# Designing a minibinder for a methionine-rich, acidic surface of ArsR

This site on the DNA-binding transcriptional repressor ArsR from Methanotrichaceae posed a familiar chemical problem: methionines, leucines and a tryptophan lay interspersed with glutamates. Covering nonpolar side chains is generally favorable, while stripping water from nearby carboxylates has a cost.

Target sequence: MSYIVEPQDPCVERLARLTGDRCKAKNAARRLQALTATLDDLELAAEAEVSKAMGDPFRLAILQLLRDGELCVCEIMTALDNPQSSTSYHLSILKRAGLVKERKEGKWSRYRLSEGEVIEMMKLADLMMGDGWLPKKRSGSRYI

Starting binder, 86 residues: PTKEEVTEAFNEIMSKFLRLFDKKVKKMIKLIEEAGKKVEKSGGKSKDDKLQHAIAIVNLKMFIRLAISLMEHFIKQFLKKLKEAN

The predicted pose of the binder on its target:
Amino acid sequence: MSYIVEPQDPCVERLARLTGDRCKAKNAARRLQALTATLDDLELAAEAEVSKAMGDPFRLAILQLLRDGELCVCEIMTALDNPQSSTSYHLSILKRAGLVKERKEGKWSRYRLSEGEVIEMMKLADLMMGDGWLPKKRSGSRYI
Amino acid sequence: PTKEEVTEAFNEIMSKFLRLFDKKVKKMIKLIEEAGKKVEKSGGKSKDDKLQHAIAIVNLKMFIRLAISLMEHFIKQFLKKLKEAN
Repeated sequence: MSYIVEPQDPCVERLARLTGDRCKAKNAARRLQALTATLDDLELAAEAEVSKAMGDPFRLAILQLLRDGELCVCEIMTALDNPQSSTSYHLSILKRAGLVKERKEGKWSRYRLSEGEVIEMMKLADLMMGDGWLPKKRSGSRYI
Repeated sequence: PTKEEVTEAFNEIMSKFLRLFDKKVKKMIKLIEEAGKKVEKSGGKSKDDKLQHAIAIVNLKMFIRLAISLMEHFIKQFLKKLKEAN
């Protein structure tokens, strides 16, 4: 029958050194190779970009400011006490991640949350997480 | 509240959520298609265009996961409150 020669695998050698068991290292290396084969570099980069956009307190503050409507860059700068360059940098990250939309208006760009449905869904999620959806009446009947 | 009142309140909130969910998904799919057309326009040579297309897809996936998790939580709350209702 055909003879198959498996090339030496650096992953197997590293794991064998760490564990002291070459048989277990071979099994672990095969499992790791199968796991890494499912990785998609473009998908990971996209996931990192979206996660990075939310992983900063200034950007989270910008998102909170925008919940009530569109703001210009100058209003965001003033609210957060940040220079224009820093504010624009953070907004570009949010825009690349699809969390905000830019609208140019003369000298200043204006920003809003990407879709109004997100705002309404966030309000609805607050109701769904708490008790605000229940038809609760206190002592004494009160009609809304 | 009665079981009927709890059920009506649940249905009202859930139907609003599902309507908004459908609307948002349709808009996100449109954004994915627009980003995909940009990639085609550059013949797949723009690294930034490909990343933006992948970001649009990731945003849809994340939105769906969060929406399902929230609906599951809300269904659990509904069942609990239904047992407690008159």

All structures and binding outcomes here were predicted computationally, and none was measured. Each mutant was made from the best design so far and compared with it.

## 1. K24A

The predicted outcome for K24A, relative to the starting design, was a large gain. On binder helix 1, Lys24 had rested against target Glu115 and Val118, whereas alanine only grazed target Glu117. Binder Lys23 also lost its salt bridge to that glutamate. Losing contacts did not obviously explain a gain, though the long lysine may have been crowded here. K24A was carried forward.

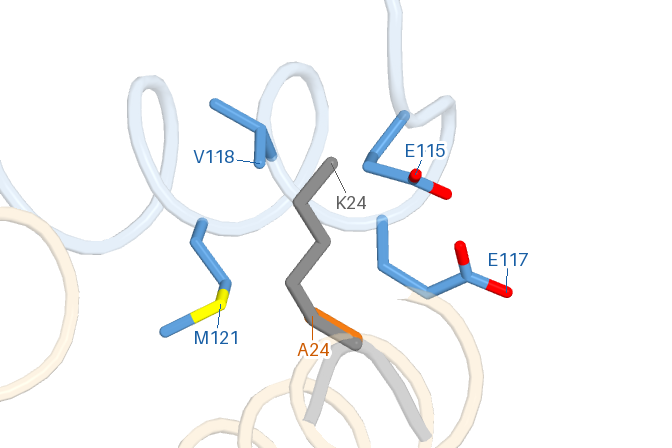
K24A beside target Glu115, Glu117, Val118 and Met121, with the old side chain gray, the new one orange and target residues blue. Each close-up shows one of several predicted models, with close polar atoms joined by dashes; the discussion ignores those that don't recur across predictions.

## 2. L20K/I55Y/F74W

Changed by L20K/I55Y/F74W, the binder was expected to bind far less strongly. Binder Leu20 had touched target Glu117, Glu120 and Met121. On binder helix 2, Ile55 had met target Ala46, Glu49 and Ala97, and Phe74 had met target Met128 and Trp133. The mutant could not be placed reliably on the target, leaving no new contacts to interpret.

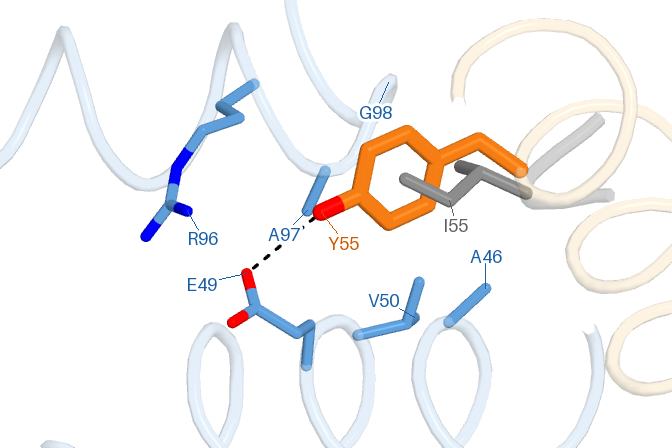
I55Y with target Ala46, Glu49, Val50 and Ala97.

## 3. D48P/Q52T/F63Y

The D48P/Q52T/F63Y mutant was predicted to bind less avidly than the best design so far. Binder Asp48 had brushed target Arg96, and binder Gln52 had hydrogen-bonded to its backbone; neither replacement held a steady contact. Binder Tyr63 kept target Met121 but lost Val118. The missing bond, a helical proline or the added ring hydroxyl could each have contributed.

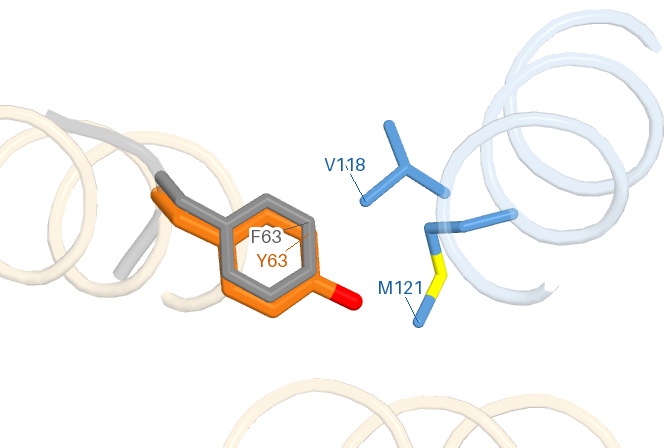
F63Y beside target Val118 and Met121.

## 4. A9I/A54V/V58K

For modelled binding, A9I/A54V/V58K was highly detrimental. Binder Ile9 added target Leu134 to its neighbors, and binder Val54 reached beyond target Leu42 to Glu43 and Ala46. Binder Lys58 formed salt bridges with target Glu43 and Glu47, while binder Lys61 lost its own to Glu43. Added bulk or competition between the lysines may have outweighed the new contacts.

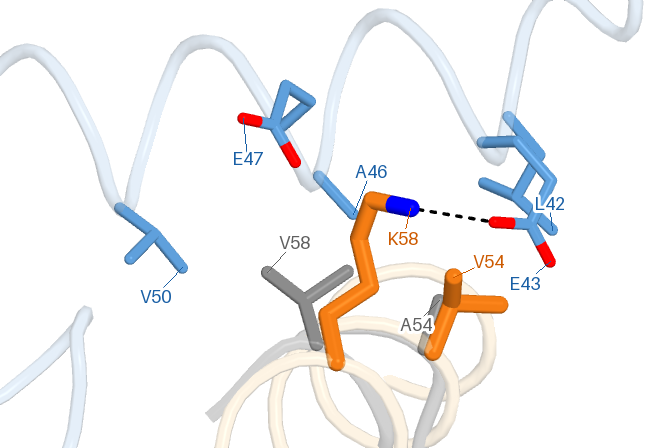
V58K and A54V with target Leu42, Glu43, Ala46 and Glu47.

## 5. I13M/K23R/Q77Y

With I13M/K23R/Q77Y, predicted binding weakened. Binder Met13 retained target Leu124 and Met128 and added Leu127 and Trp133. Binder Arg23 formed a salt bridge with target Glu117, and binder Tyr77 hydrogen-bonded to target Asp131. Binder Leu20 and Lys27 lost packing against target Glu117 and Glu115, respectively, but the contacts did not clearly explain the decline.

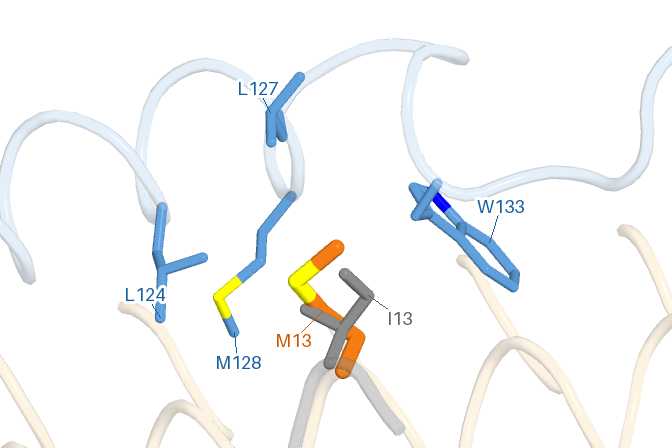
I13M among target Leu124, Leu127, Met128 and Trp133.

## 6. I55K

In the prediction, I55K performed far worse than the best design so far. Binder Ile55 had sat against target Ala46, Glu49 and Ala97. Lysine traded Ala97 for target Val50, formed a salt bridge with Glu49 and hydrogen-bonded to the target Arg96 backbone, which binder Gln52 released. This spot seemed to prefer a compact hydrophobic side chain, even with a charge partner available.

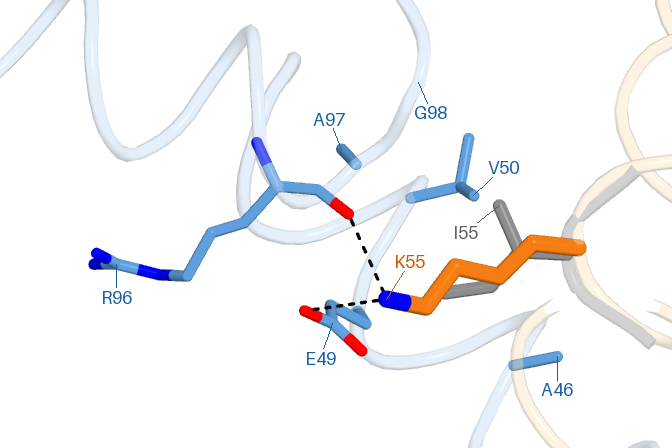
I55K with target Ala46, Glu49, Val50 and Arg96.

## 7. A9L

Compared with the best design so far, the computed outcome for A9L was a loss. Leucine on binder helix 1 touched the same target loop residues as alanine, Trp133 and Pro135, while binder Gln77 gained hydrogen bonds to target Asp131 and the Gly130 backbone. A larger side chain may have disturbed the loop's fit, consistent with the mutant containing A9I.

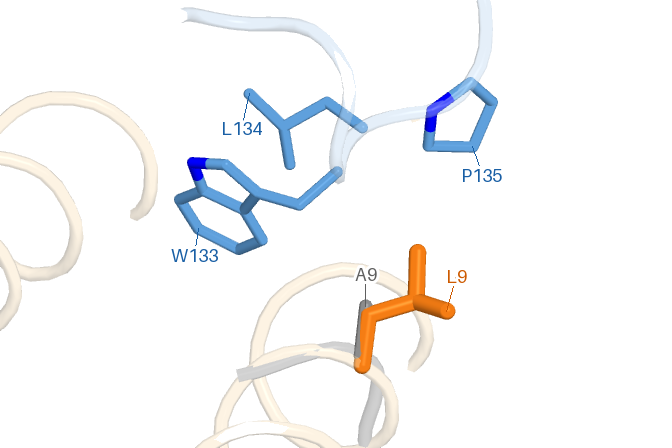
A9L beside target Trp133, Leu134 and Pro135.

## 8. I55Y

Given I55Y alone, the binder was predicted to bind much less strongly. Tyrosine kept target Ala46 and Glu49 but exchanged Ala97 for Val50 and Arg96. Binder Arg65 gained a salt bridge to target Glu47, yet binder Leu51 came away from target Ala45 and Ala46. The ring may have wedged this end of helix 2 off the surface.

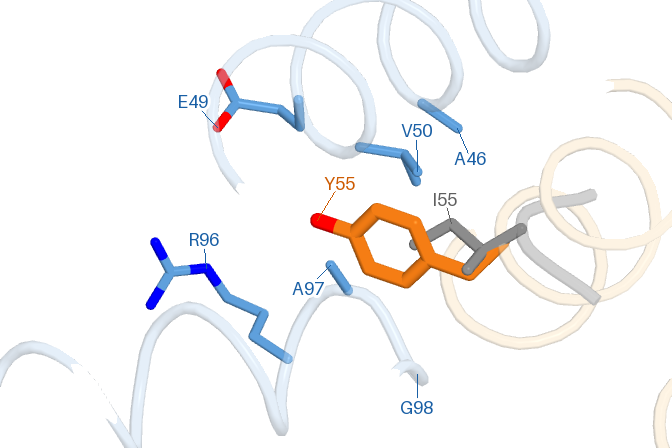
I55Y with target Ala46, Glu49, Val50 and Arg96.

## 9. P1W/M28L/A54I

The P1W/M28L/A54I mutant was expected to bind far less avidly than the best design so far. Binder Trp1 kept proline's contact with target Pro135, hydrogen-bonded to its backbone and reached target Leu134. Binder position 28 remained marginal. Binder Ile54, like valine earlier, extended to target Glu43 and Ala46, so crowding there was plausible, though never isolated.

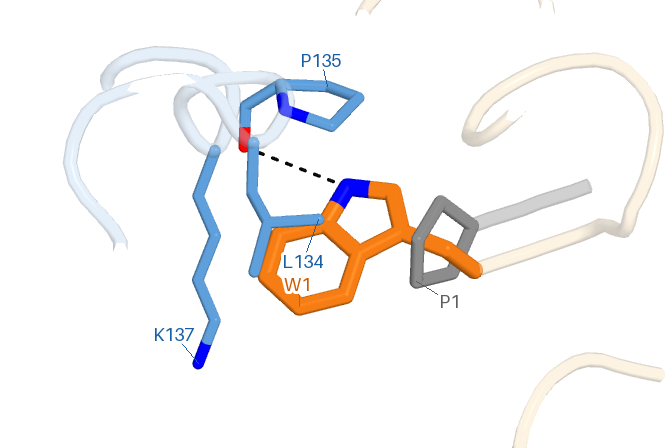
P1W near target Leu134, Pro135 and Lys137.

## 10. F10Y

As far as predicted binding went, F10Y was detrimental. Both rings, on binder helix 1, only skimmed target Trp133, and the new contact between binder Lys61 and target Thr36 lay elsewhere. The hydroxyl may have been awkward to accommodate, but the contacts offered no clear explanation.

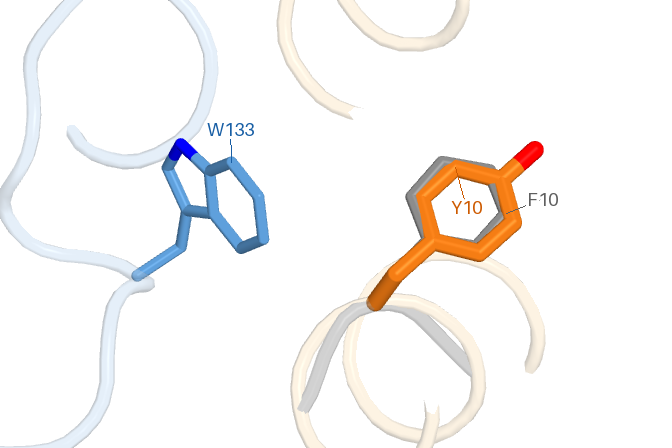
F10Y near target Trp133, with the old binder laid onto the new pose.

## 11. L20R/M28L/F78I

With L20R/M28L/F78I, modelled binding weakened. Binder Arg20 kept leucine's contacts with target Glu120 and Met121 and formed a salt bridge with Glu117, while binder Lys27 lost its bridge to that glutamate. Binder Leu28 settled against target Val118, and binder Ile78 still met target Trp133. Arginine may simply have displaced an existing ion pair while putting charge beside a methionine, although it was not tested alone.

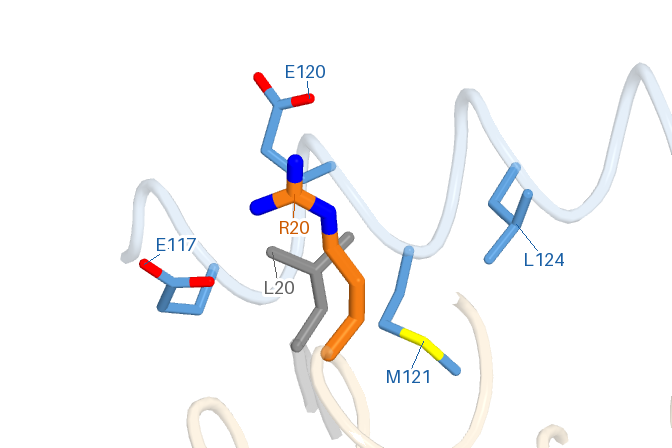
L20R with target Glu117, Glu120, Met121 and Leu124.

## 12. N59Y

The N59Y mutant was predicted to perform worse than the best design so far. On binder helix 2, Asn59 had hydrogen-bonded to the backbone of target Ala97. Tyrosine gave that up and leaned on target Leu99 in the adjoining loop. The ring apparently did not fit well enough to repay the lost bond.

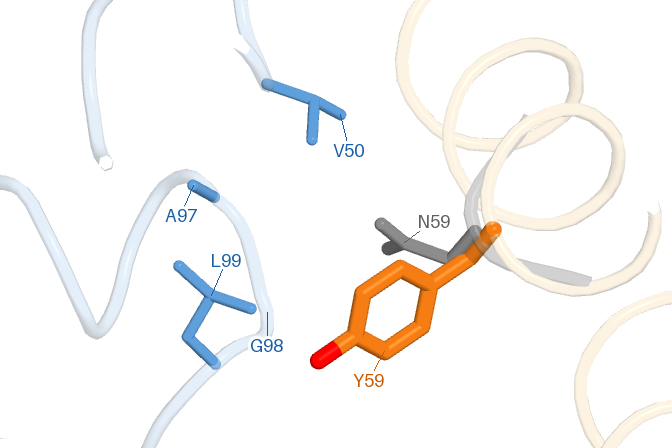
N59Y beside target Val50, Ala97, Gly98 and Leu99.

## 13. F10I/F17Y/K61Q

The computed result for F10I/F17Y/K61Q, set against the best design so far, was a large loss. Binder Ile10 engaged target Trp133 more fully, and binder Tyr17 brought a hydroxyl to phenylalanine's place among target Met121, Leu124 and Met128. Binder Gln61 lost the salt bridge to target Glu43, touching Leu32 and Thr36 instead. Burying the hydroxyl and removing the charge were both plausible costs.

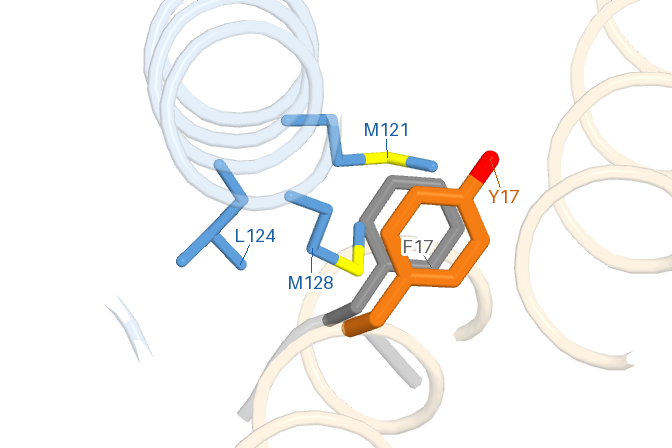
F17Y with target Met121, Leu124 and Met128, with the old binder overlaid on the new pose.

## 14. Q77M

With the change Q77M, the binder was expected to bind about as strongly as before. Gln77, late in binder helix 2, had only grazed target Trp133, and methionine stayed similarly peripheral. Binder Lys81 gained a salt bridge to target Asp131 without evident benefit. The change was not kept.

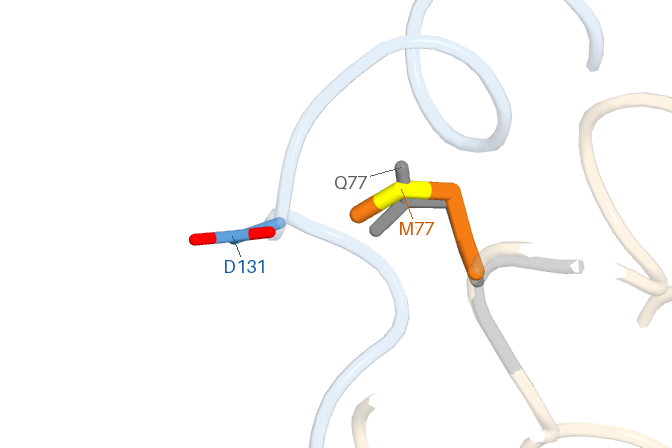
Q77M near target Asp131.

## 15. K23R/F63I/F78H

The K23R/F63I/F78H mutant was predicted to bind about as well as the best design so far. Binder Arg23 added a salt bridge to target Glu117, binder Ile63 kept target Val118 but lost Met121, and binder His78 loosened the contact with target Trp133. These effects may have been small or may have cancelled. None of the changes was carried forward.

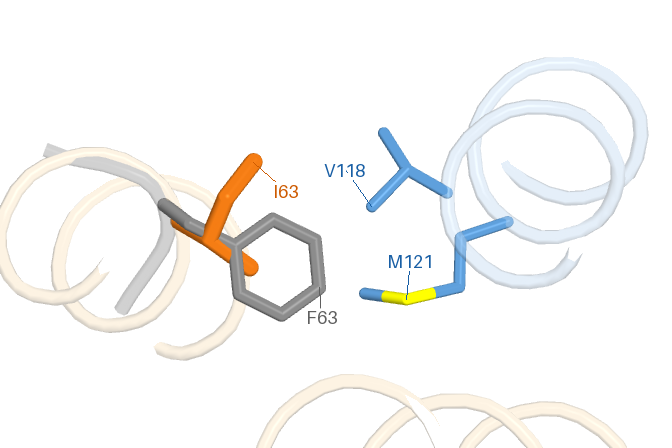
F63I beside target Val118 and Met121.

## 16. Q52W/N59A/H73I

In terms of computed binding, Q52W/N59A/H73I was strongly detrimental. Binder Trp52 and Ala59 lost the hydrogen bonds to the backbones of target Arg96 and Ala97, while binder Ile73 stayed against target Met129. The binder shifted, picking up contacts with target Leu15, Arg31 and Leu32. Removing both bonds without substitute packing may have left helix 2 poorly anchored.

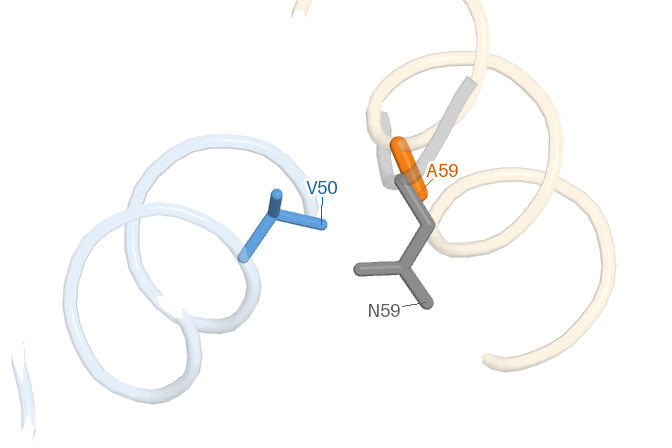
N59A near target Val50, with the old binder superimposed on the new pose.

## 17. F74M

With F74M, predicted binding improved. Binder Phe74 had contacted target Met128 and Trp133; methionine kept Met128 and reached Ala125 instead. Binder Phe10 gained contact with target Met128 as binder Phe17 and Leu70 lost it, and binder Lys23 regained its salt bridge to target Glu117. A flexible nonpolar chain perhaps let this cluster settle more comfortably. F74M was carried forward with K24A.

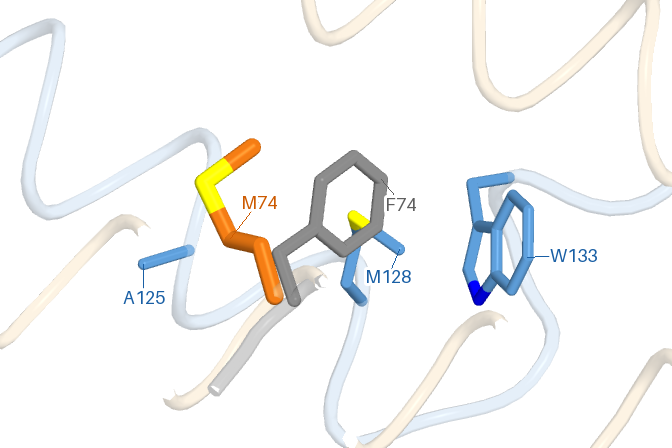
F74M with target Ala125, Met128 and Trp133.

## 18. L31T/N59L/H73I

As modelled, L31T/N59L/H73I performed better than the best design so far. Binder Leu59 exchanged asparagine's hydrogen bond to target Ala97 for packing against Val50 and Gly98. Binder Thr31 lost leucine's faint contacts, and binder Ile73 only brushed target Met129. A snug aliphatic fit at position 59 was one possible explanation, but no mutant isolated it. All three changes were kept.

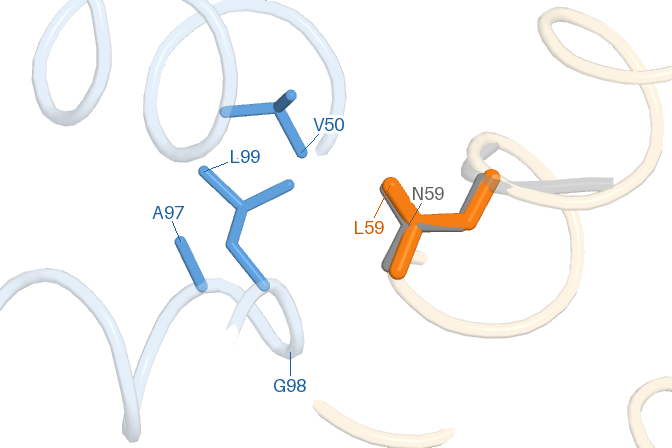
N59L beside target Val50, Ala97, Gly98 and Leu99.

## 19. I55Y

The predicted outcome for I55Y, against the updated best design so far, was a large loss. Tyrosine again gave up target Ala97 and reached Arg96, while binder Leu51 lost target Ala45. The salt bridge from binder Arg65 to target Glu47 also reappeared. The repetition suggested a poor local fit that the intervening changes had not relieved.

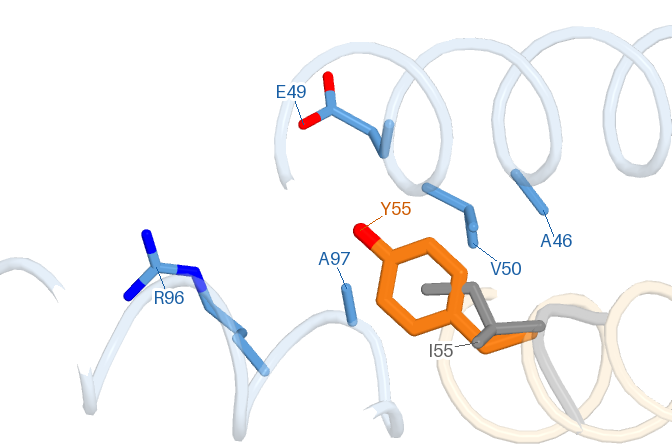
I55Y with target Ala46, Glu49, Arg96 and Ala97.

## What the predictions favored

The best design overall carried K24A/L31T/N59L/H73I/F74M and was predicted to bind far better than the start.

Final sequence: PTKEEVTEAFNEIMSKFLRLFDKAVKKMIKTIEEAGKKVEKSGGKSKDDKLQHAIAIVLLKMFIRLAISLMEIMIKQFLKKLKEAN

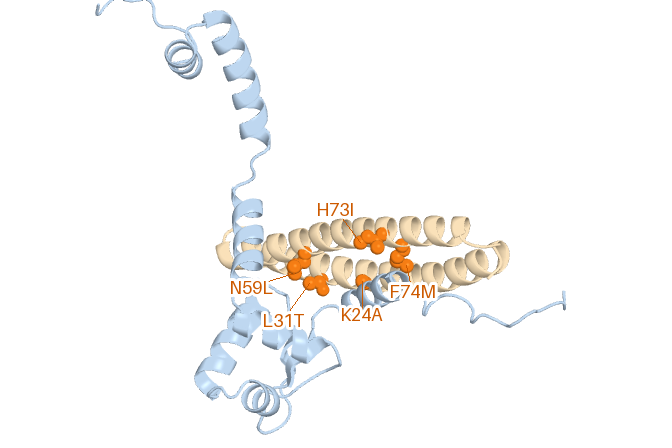
The final complex, with the target pale blue, the binder pale orange and side chains that differ from the start as orange spheres.

The predictions favored a broad nonpolar face. Binder Phe10, Ile13, Phe17, Leu20, Phe21, Phe63, Leu70 and Met74 covered the target helix from Val118 to Met128, with flexible methionine preferred to phenylalanine at position 74. Binder Leu51, Ala54, Ile55, Val58, Leu59 and Met62 covered the target patch around Leu42, Ala46 and Val50. Position 55 gave the clearest lesson, with isoleucine far ahead of lysine or tyrosine. At binder position 59, tyrosine lost ground, while leucine belonged to an improved combination.

Small residues mattered too. On the binder, alanine was much better than lysine at position 24 and better than leucine at position 9. Both mutants that enlarged Ala54 also fared badly, though each included other changes.

Polar contacts framed these patches. Binder Lys23 and Lys27 paired with target Glu117, binder Lys61 with target Glu43, and binder Lys81 with target Asp131, while binder Gln52 held the target Arg96 backbone. Extra salt bridges, however, were no reliable sign of improvement. The predictions favored keeping those flanking partners while avoiding new charge, aromatic hydroxyls and excess bulk within the nonpolar face.